# Fitting a minibinder to a tail assembly chaperone

A methionine sits beside a tyrosine on a largely helical, leucine-rich surface of our target, a tail assembly chaperone. Facing it is a 63-residue minibinder, two helices joined by a loop.

Target sequence: MNEVAAPEGMEPNAVEYWDDSTLTYYERQVDNTIISRPYNESEMARYAKQRQLDLLGQAAKEAVPYLDERLVKCLDYMSLTSPSPEETAAIINNLCDLAAYSAGTLKRVIVVLGELTGRPV

Starting binder: SIIEEIKEAIEALKDLIDFAKEVISKFFGPGDEELTDEEVEELKRKYREYKKAFEKLLKKLEQ

Structure prediction before any mutation:
């Protein structure tokens, strides 16, 4: 353990602080000094899980333009006064693709939200 | 009619996508982060509504 200056992210009254940018744990002692150590195995596991959830969240945000593009096709179909059999078959395929995509991607977003809020789905 | 079932599925999909975009922006965006239980349950409900509408469409196609 090393006595150190308080890191910028540590609140003045905080007893514990986990710095994910340096993988370093900080603890305020009774005499108000601060000591540090590297993350242990449990803290590393939590960090690794959080990083995986952040990457999944970025993938979910990248899904928005894909969903918007496919929704535009659906709205175009709804504007047709007399859709052809070819247009109807194409939109059914689009809805099938979106049902599969939603079952994969949106379901994972729901699971991630349940885990992060502490409310499993 | 099949066209009416398609339109119902599209409306349910739009409702789901619009709400999912709000959830994604709020939860994975900068700043504020927490979703309420009500928001999580609403997302699940909209997903189930689209699933039902799509399954109803598939059943109509099997005729």
């Amino acid at each position: 353990m090393n006595e150190v200056a308080a890191p910028e992210g540590m609140e003045p009254n905080a007893v514990e602080y986990w710095d994910d940018s340096t993988l370093t744990y900080y603890e305020r002692q009774v005499d108000n000094t601060i000591i540090s150590r590297p993350y242990n195995e449990s803290e590393m596991a939590r960090y690794a899980k959080q990083r995986q959830l952040d990457l999944l969240g970025q993938a979910a945000k990248e899904a928005v333009p894909y969903l918007d593009e496919r929704l535009v096709k659906c709205l175009d179909y709804m504007s047709l006064t007399s859709p052809s059999p070819e247009e109807t078959a194409a939109i059914i395929n689009n809805l099938c693709d979106l049902a599969a995509y939603s079952a994969g991607t949106l379901k994972r977003v729901i699971v991630v939200l349940g885990e992060l809020t502490g409310r499993p789905v | 009619s099949i066209i009416e079932e398609i339109k119902e599925a599209i409306e349910a999909l739009k409702d789901l996508i619009d709400f999912a975009k709000e959830v994604i922006s709020k939860f994975f965006g900068p700043g504020d982060e927490e979703l309420t239980d009500e928001e999580v349950e609403e997302l699940k409900r909209k997903y189930r509504e689209y699933k039902k509408a799509f399954e109803k469409l598939l059943k109509k196609l099997e005729q």

Every structure and every change in binding here is a computed prediction, not a measurement. Each candidate is made from, and compared with, the best design so far, called the parent. Edited residues are the binder's, and the residues they touch are the target's.

## 1. Positions 10 and 44

Ile10, in the first helix, rests on Cys74, Met78 and Leu95; Lys44, in the second, lies against Ile110 and Val121. Do Ile10Ser and Lys44Met enhance affinity, reduce it or leave it alone?

The predicted effect is detrimental, and no reliable pose emerges. A small, polar serine probably fills this greasy spot poorly, though either edit could be responsible.

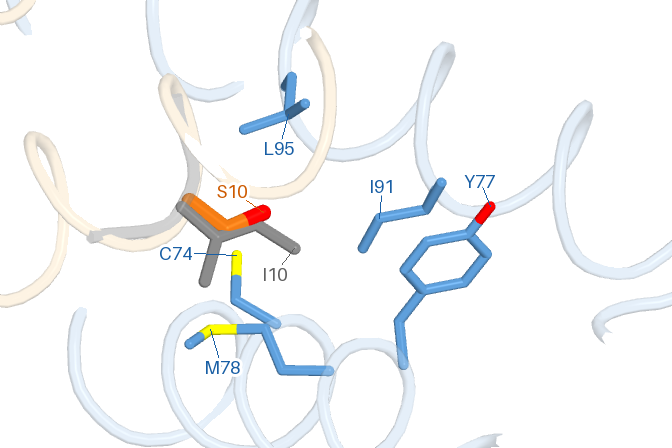
Ile10Ser near Cys74, Met78 and Leu95, with the old side chain gray, the new one orange and target residues blue. Dashes in these pictures mark polar contacts in a single prediction; the discussion ignores those that don't recur across predictions.

## 2. Positions 6 and 10

Ile6 packs against Tyr77, Ile91 and Ile92, one turn from Ile10. Would Ile6Trp with Ile10Leu give the binder a firmer or a looser hold on the target?

A looser one, by prediction, with the binder's placement uncertain. Both replacements are hydrophobic, so shape may be the trouble: tryptophan is much larger, and leucine branches differently.

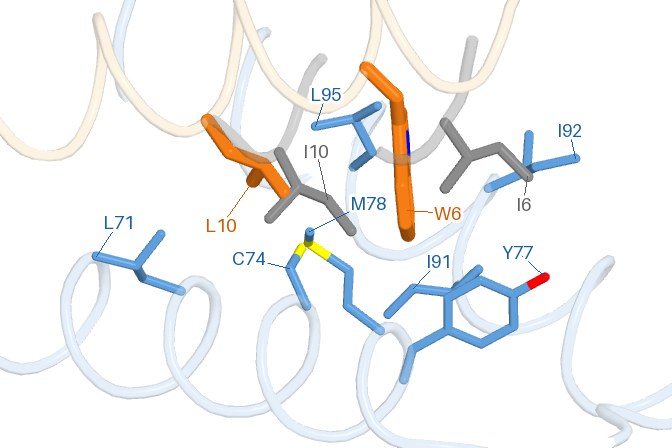
Ile6Trp and Ile10Leu among Cys74, Tyr77, Met78 and Ile92.

## 3. Positions 17 and 44

Midway along the first helix, Ile17 touches Leu67 and Leu71. How would you rate Ile17Tyr, paired with Lys44Gln beside Ile110 and Val121?

Most likely neutral, as modelled, so the parent stays. Tyr17 keeps only Leu67, while Gln44 retains both partners. Small gains and losses elsewhere may cancel.

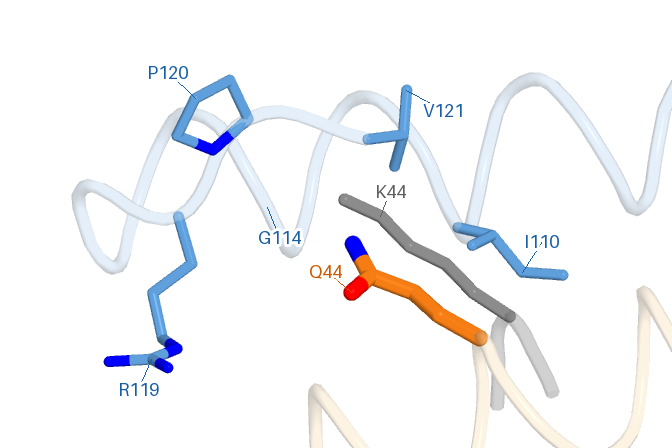
Lys44Gln beside Ile110 and Val121.

## 4. Positions 6 and 11

Glu11 leans on Met78, near Ile6's patch around Tyr77. How would you classify Ile6Ala with Glu11Lys?

Detrimental to computed affinity, with no dependable pose. Alanine may leave a hydrophobic gap, but the charge reversal could matter too.

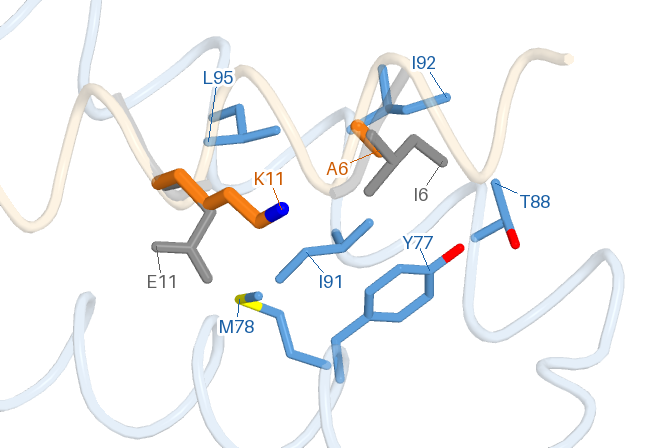
Ile6Ala and Glu11Lys near Tyr77, Met78 and Ile92.

## 5. Positions 6, 10, 16 and 57

Ile6 and Ile10 cover the patch around Tyr77 and Met78, Leu16 meets Leu106, and second-helix Leu57 grazes Leu95. Would Ile6Val, Ile10Gly, Leu16His and Leu57Ile help or hurt?

They are expected to hurt, and the complex cannot be placed with confidence. Glycine, which removes a side chain and favors helices poorly, is one suspect among four.

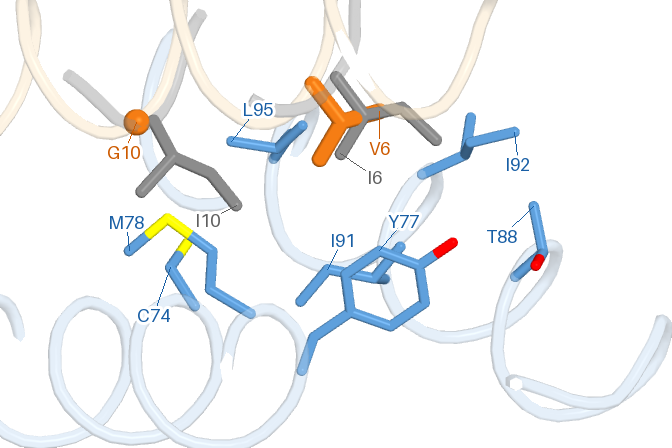
Ile6Val and Ile10Gly near Cys74, Tyr77, Met78 and Ile92.

## 6. Positions 7 and 9

In the first helix, Lys7 lies on Met78 and Ala9 scarcely reaches Leu95. What rating do Lys7Arg and Ala9Leu deserve?

Beneficial, the prediction says, and this candidate becomes the parent. Arg7 keeps Met78 and hydrogen-bonds to the backbone of Leu80, while Leu9 settles against Leu95. Extra reach plausibly helps at either position.

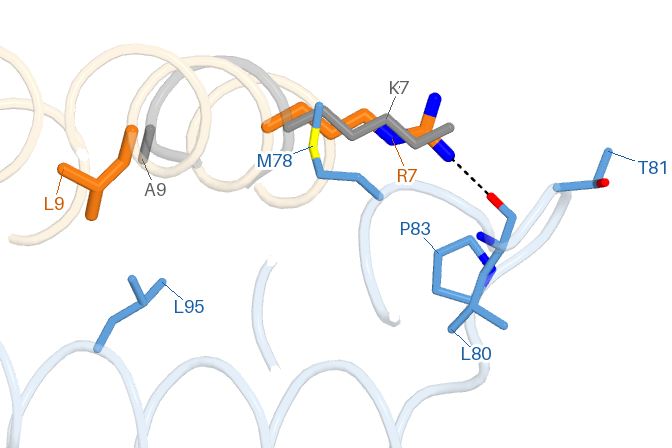
Lys7Arg and Ala9Leu with Met78, Leu80 and Leu95.

## 7. Positions 21, 27, 35 and 41

Lys21 touches Val64 and forms a salt bridge with Asp68. Phe27 contacts Leu53, Leu113 and Leu116, loop residue Leu35 meets Leu113, and second-helix Glu41 pairs with Arg119. Are Lys21Glu, Phe27Tyr, Leu35Arg and Glu41Trp enhancing, neutral or detrimental?

Strongly detrimental in the prediction, which yields no trustworthy pose. The edits remove the partners for two salt bridges and bring polar groups to a leucine patch; any of this could contribute.

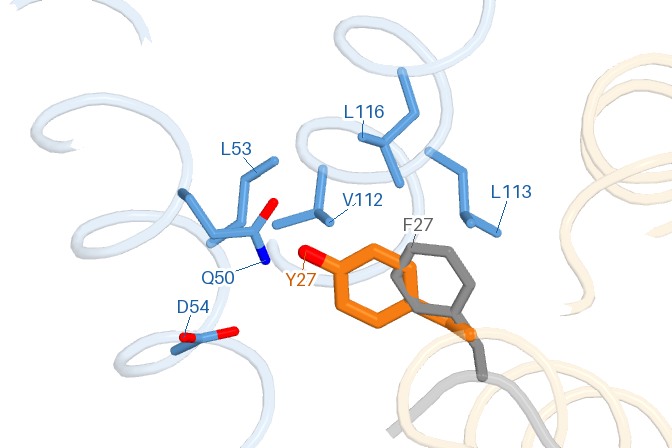
Phe27Tyr near Leu53, Leu113 and Leu116.

## 8. Position 20

Ala20, in the first helix, only brushes Leu106. Would Ala20Leu make a better binder or a worse one?

A better one, as computed, and the edit carries forward. Leu20 packs against Leu106, apparently filling space that alanine leaves empty. This time a single edit earns the credit.

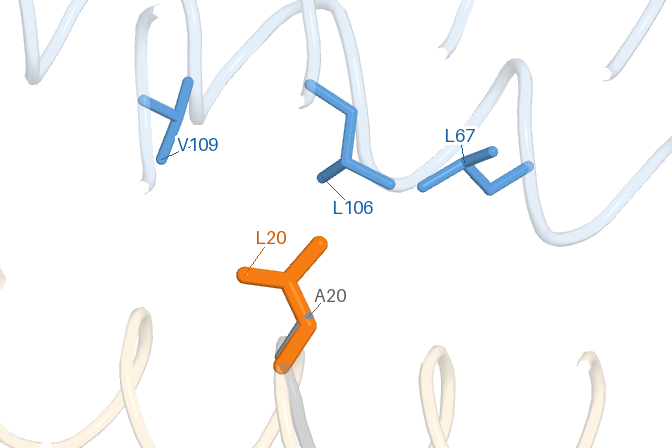
Ala20Leu among Leu67, Leu106 and Val109.

## 9. Positions 6 and 21

Ile6 still touches Tyr77, Ile91 and Ile92, and Lys21 still pairs with Asp68. How do Ile6Leu and Lys21Gly rate?

Very harmful to predicted binding, with no convincing arrangement found. Glycine cannot make the salt bridge and may loosen the helix, though leucine's different shape is not cleared.

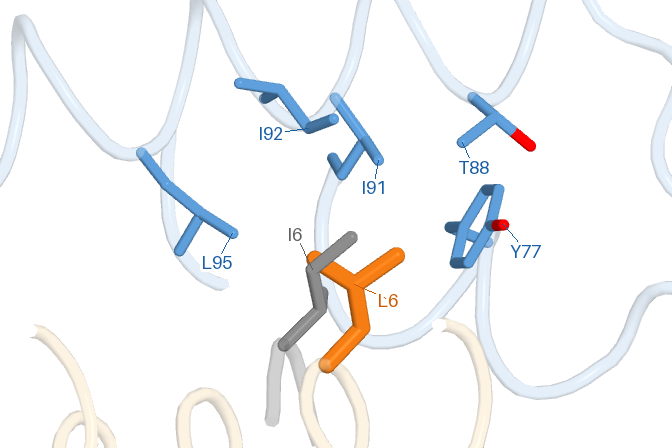
Ile6Leu near Tyr77, Ile91 and Ile92.

## 10. Position 27

Near the end of the first helix, Phe27 spans Leu53, Leu113 and Leu116. Which way does Phe27Leu move affinity, if at all?

Down, according to the prediction. Leu27 only skims Leu113, and the binder's Phe28 loses the target's Ala60. In this parent, the smaller side chain seems to cover too little.

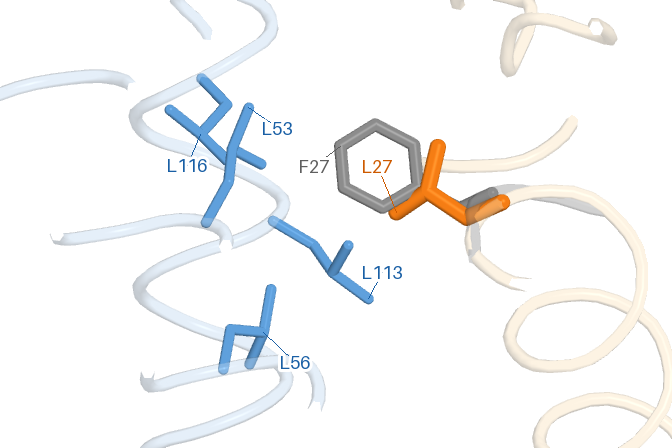
Phe27Leu beside Leu53, Leu113 and Leu116.

## 11. Positions 6, 16, 27 and 54

Ile6 and Phe27 hold their usual patches, Leu16 now just grazes Leu106, and second-helix Phe54 covers Leu95, Cys96 and Ala99. Would a candidate with Ile6Val, Leu16Phe, Phe27Leu and Phe54Leu bind more strongly or more weakly?

More strongly, as modelled, and all four enter the parent. Val6 keeps Tyr77 and Ile92, Phe16 reaches Ser102 and Leu106, Leu27 packs against Leu113, and Leu54 makes no lasting contact. The binder's Ile10 and Leu20 pick up the target's Leu95 and Thr105, respectively.

The first helix may be seating differently. No edit can claim the gain alone, and Phe27Leu shows that one unfavorable by itself can belong to a favorable combination.

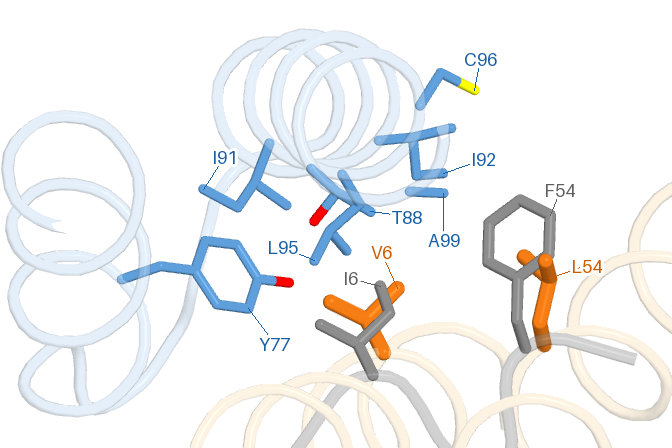
Ile6Val and Phe54Leu near Tyr77, Ile92, Leu95 and Ala99.

## 12. Position 9

Leu9 rests on Leu95. How would you rate Leu9Pro?

Probably neutral for computed binding, so leucine stays. Pro9 still touches Leu95, while nearby contacts reshuffle and the binder's Arg7 loses its hydrogen bond. Proline usually disrupts helices, so treat this tolerance cautiously.

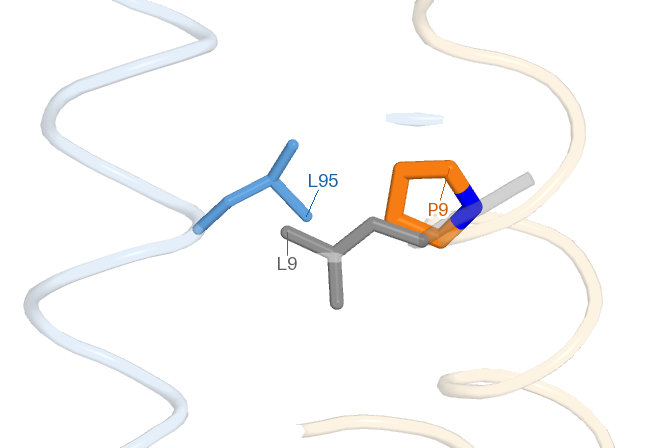
Leu9Pro beside Leu95.

## 13. Positions 14 and 20

Lys14, in the first helix, lies across Leu71 and Leu75, and Leu20 contacts Thr105 and Leu106. How should we classify Lys14Arg with Leu20Ile?

Sharply detrimental, in the prediction. Arg14 keeps both partners, and Ile20 loses only Thr105. Branching near the backbone may fit poorly at position 20, but the contacts do not explain so large a drop.

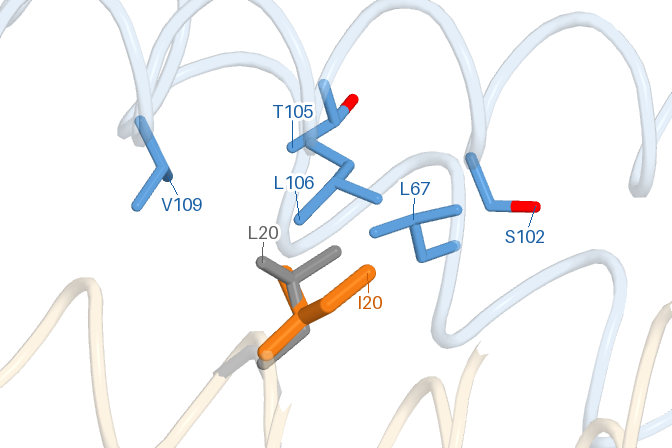
Leu20Ile near Thr105 and Leu106.

## 14. Positions 20 and 44

Leu20 sits on Thr105 and Leu106, and Lys44 on Val121. Would Leu20Met with Lys44Leu strengthen binding or weaken it?

Neither, by prediction, and the parent stands. Met20 keeps both contacts and adds Ser102, while Leu44 merely brushes Ile110. A flexible methionine seems able to fill leucine's space.

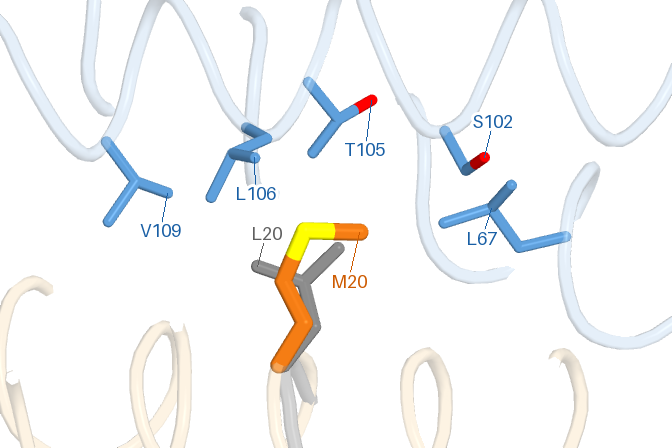
Leu20Met with Ser102, Thr105 and Leu106.

## 15. Positions 10 and 44

Ile10 now touches Cys74, Tyr77, Met78 and Leu95, while Lys44 remains on Val121. What rating goes to Ile10Ala with Lys44Phe?

Most likely harmful, as computed. Ala10 keeps only Cys74 and Met78, and Phe44 shifts to Ile110. Since glutamine and leucine at 44 appear in neutral candidates, lost packing at 10 is the likelier cause.

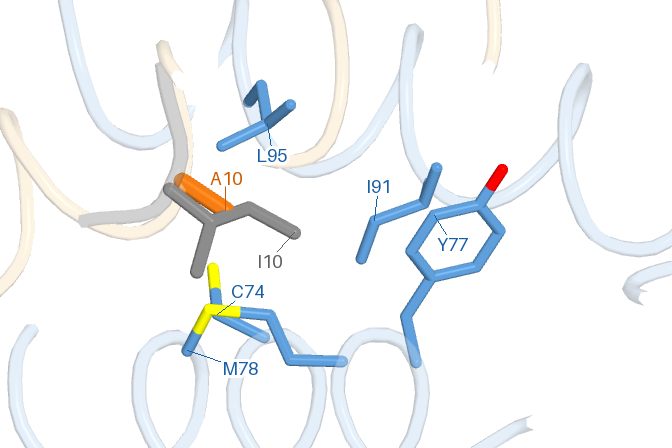
Ile10Ala among Cys74, Tyr77, Met78 and Leu95.

## 16. Positions 9 and 43

Leu9 packs against Leu95, and second-helix Leu43 against Leu106. What effect do Leu9Lys and Leu43Tyr have on affinity?

A large predicted loss. Lys9 hardly meets Leu95, and Tyr43 leaves Leu106 to graze Leu113. A charge beside a hydrophobic surface, a bulky ring, or both may unsettle the fit.

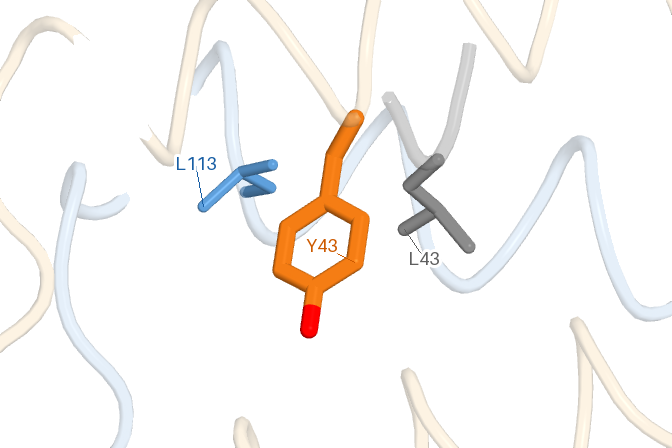
Leu43Tyr near Leu113, with the old binder laid onto the new pose.

## 17. Positions 2 and 47

At the binder's tip, Ile2 brushes Thr88; in the second helix, Tyr47 lies on Leu106. With Ile2Val and Tyr47Asn, would the binder grip its target more tightly or less?

More tightly, the prediction says, and both edits carry forward. Val2 lightly touches Thr88 and Ile92, and Asn47 keeps Leu106. These nearly unchanged contacts leave the gain unexplained.

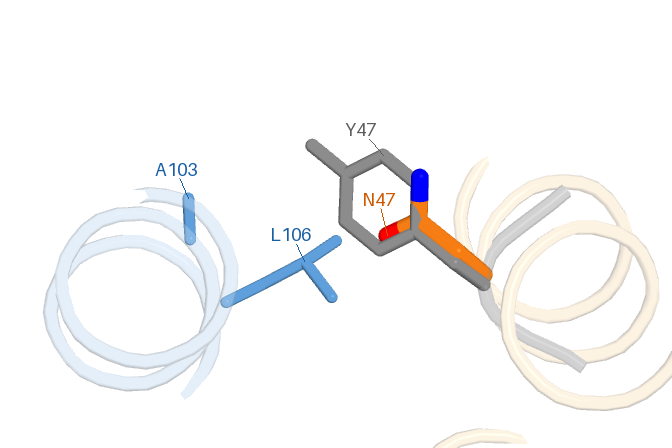
Tyr47Asn near Ala103 and Leu106.

## 18. Positions 6, 9, 22 and 47

Val6 touches Tyr77 and Ile92, Leu9 meets Leu95, Asn47 meets Leu106, and first-helix Glu22 has no regular partner. How would you rate Val6Ile, Leu9Val, Glu22Lys and Asn47Tyr?

Harmful to modelled binding, so the parent stays. Ile6 regains Ile91, Val9 keeps Leu95, and Lys22 remains free. Tyr47 packs against Ala103 and Leu106 and hydrogen-bonds to the backbone of Ala99. Yet the binder's Phe16 and Leu20 both lose Leu106, so the ring may be crowding out more useful packing.

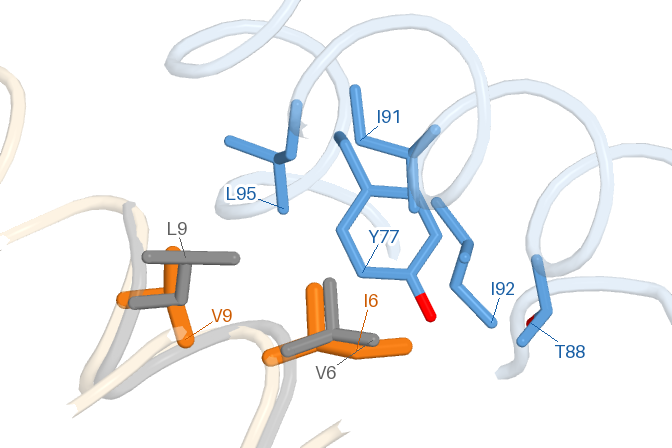
Val6Ile and Leu9Val near Tyr77, Ile91, Ile92 and Leu95.

## What this target wants

The best design is candidate 17, predicted to bind far better than the start, with a confidently modelled interface. It carries Ile2Val, Ile6Val, Lys7Arg, Ala9Leu, Leu16Phe, Ala20Leu, Phe27Leu, Tyr47Asn and Phe54Leu.

Final binder: SVIEEVRELIEALKDFIDFLKEVISKLFGPGDEELTDEEVEELKRKNREYKKALEKLLKKLEQ

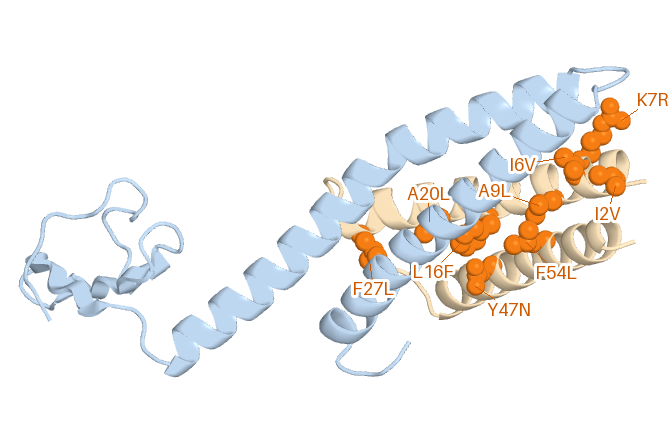
The whole final complex, target pale blue and binder pale orange, with side chains that differ from the start as orange spheres.

The predictions favor a hydrophobic stripe along the binder's first helix. That means valine or isoleucine at 6 against the target's Tyr77, isoleucine at 10 against Cys74 and Met78, and leucine at 9 against Leu95. The target's Leu106 is covered by Phe16 and by leucine, or perhaps methionine, at 20, where leucine gives the only gain isolated to one edit. The binder's Ile17, Ile24 and Phe28 continue the stripe.

The favored polar contacts join the binder's Arg7 to the target's Leu80 backbone, and Lys21 to Asp68. The second helix seems more forgiving, accepting several residues at 44 and smaller ones at 47 and 54.

The predictions discourage replacing Ile10 or Lys21, putting alanine or tryptophan at 6, and introducing lysine at 9, isoleucine at 20 or tyrosine at 43, although each of these warnings rests on combined edits. They also disfavor shrinking Phe27 without accompanying changes.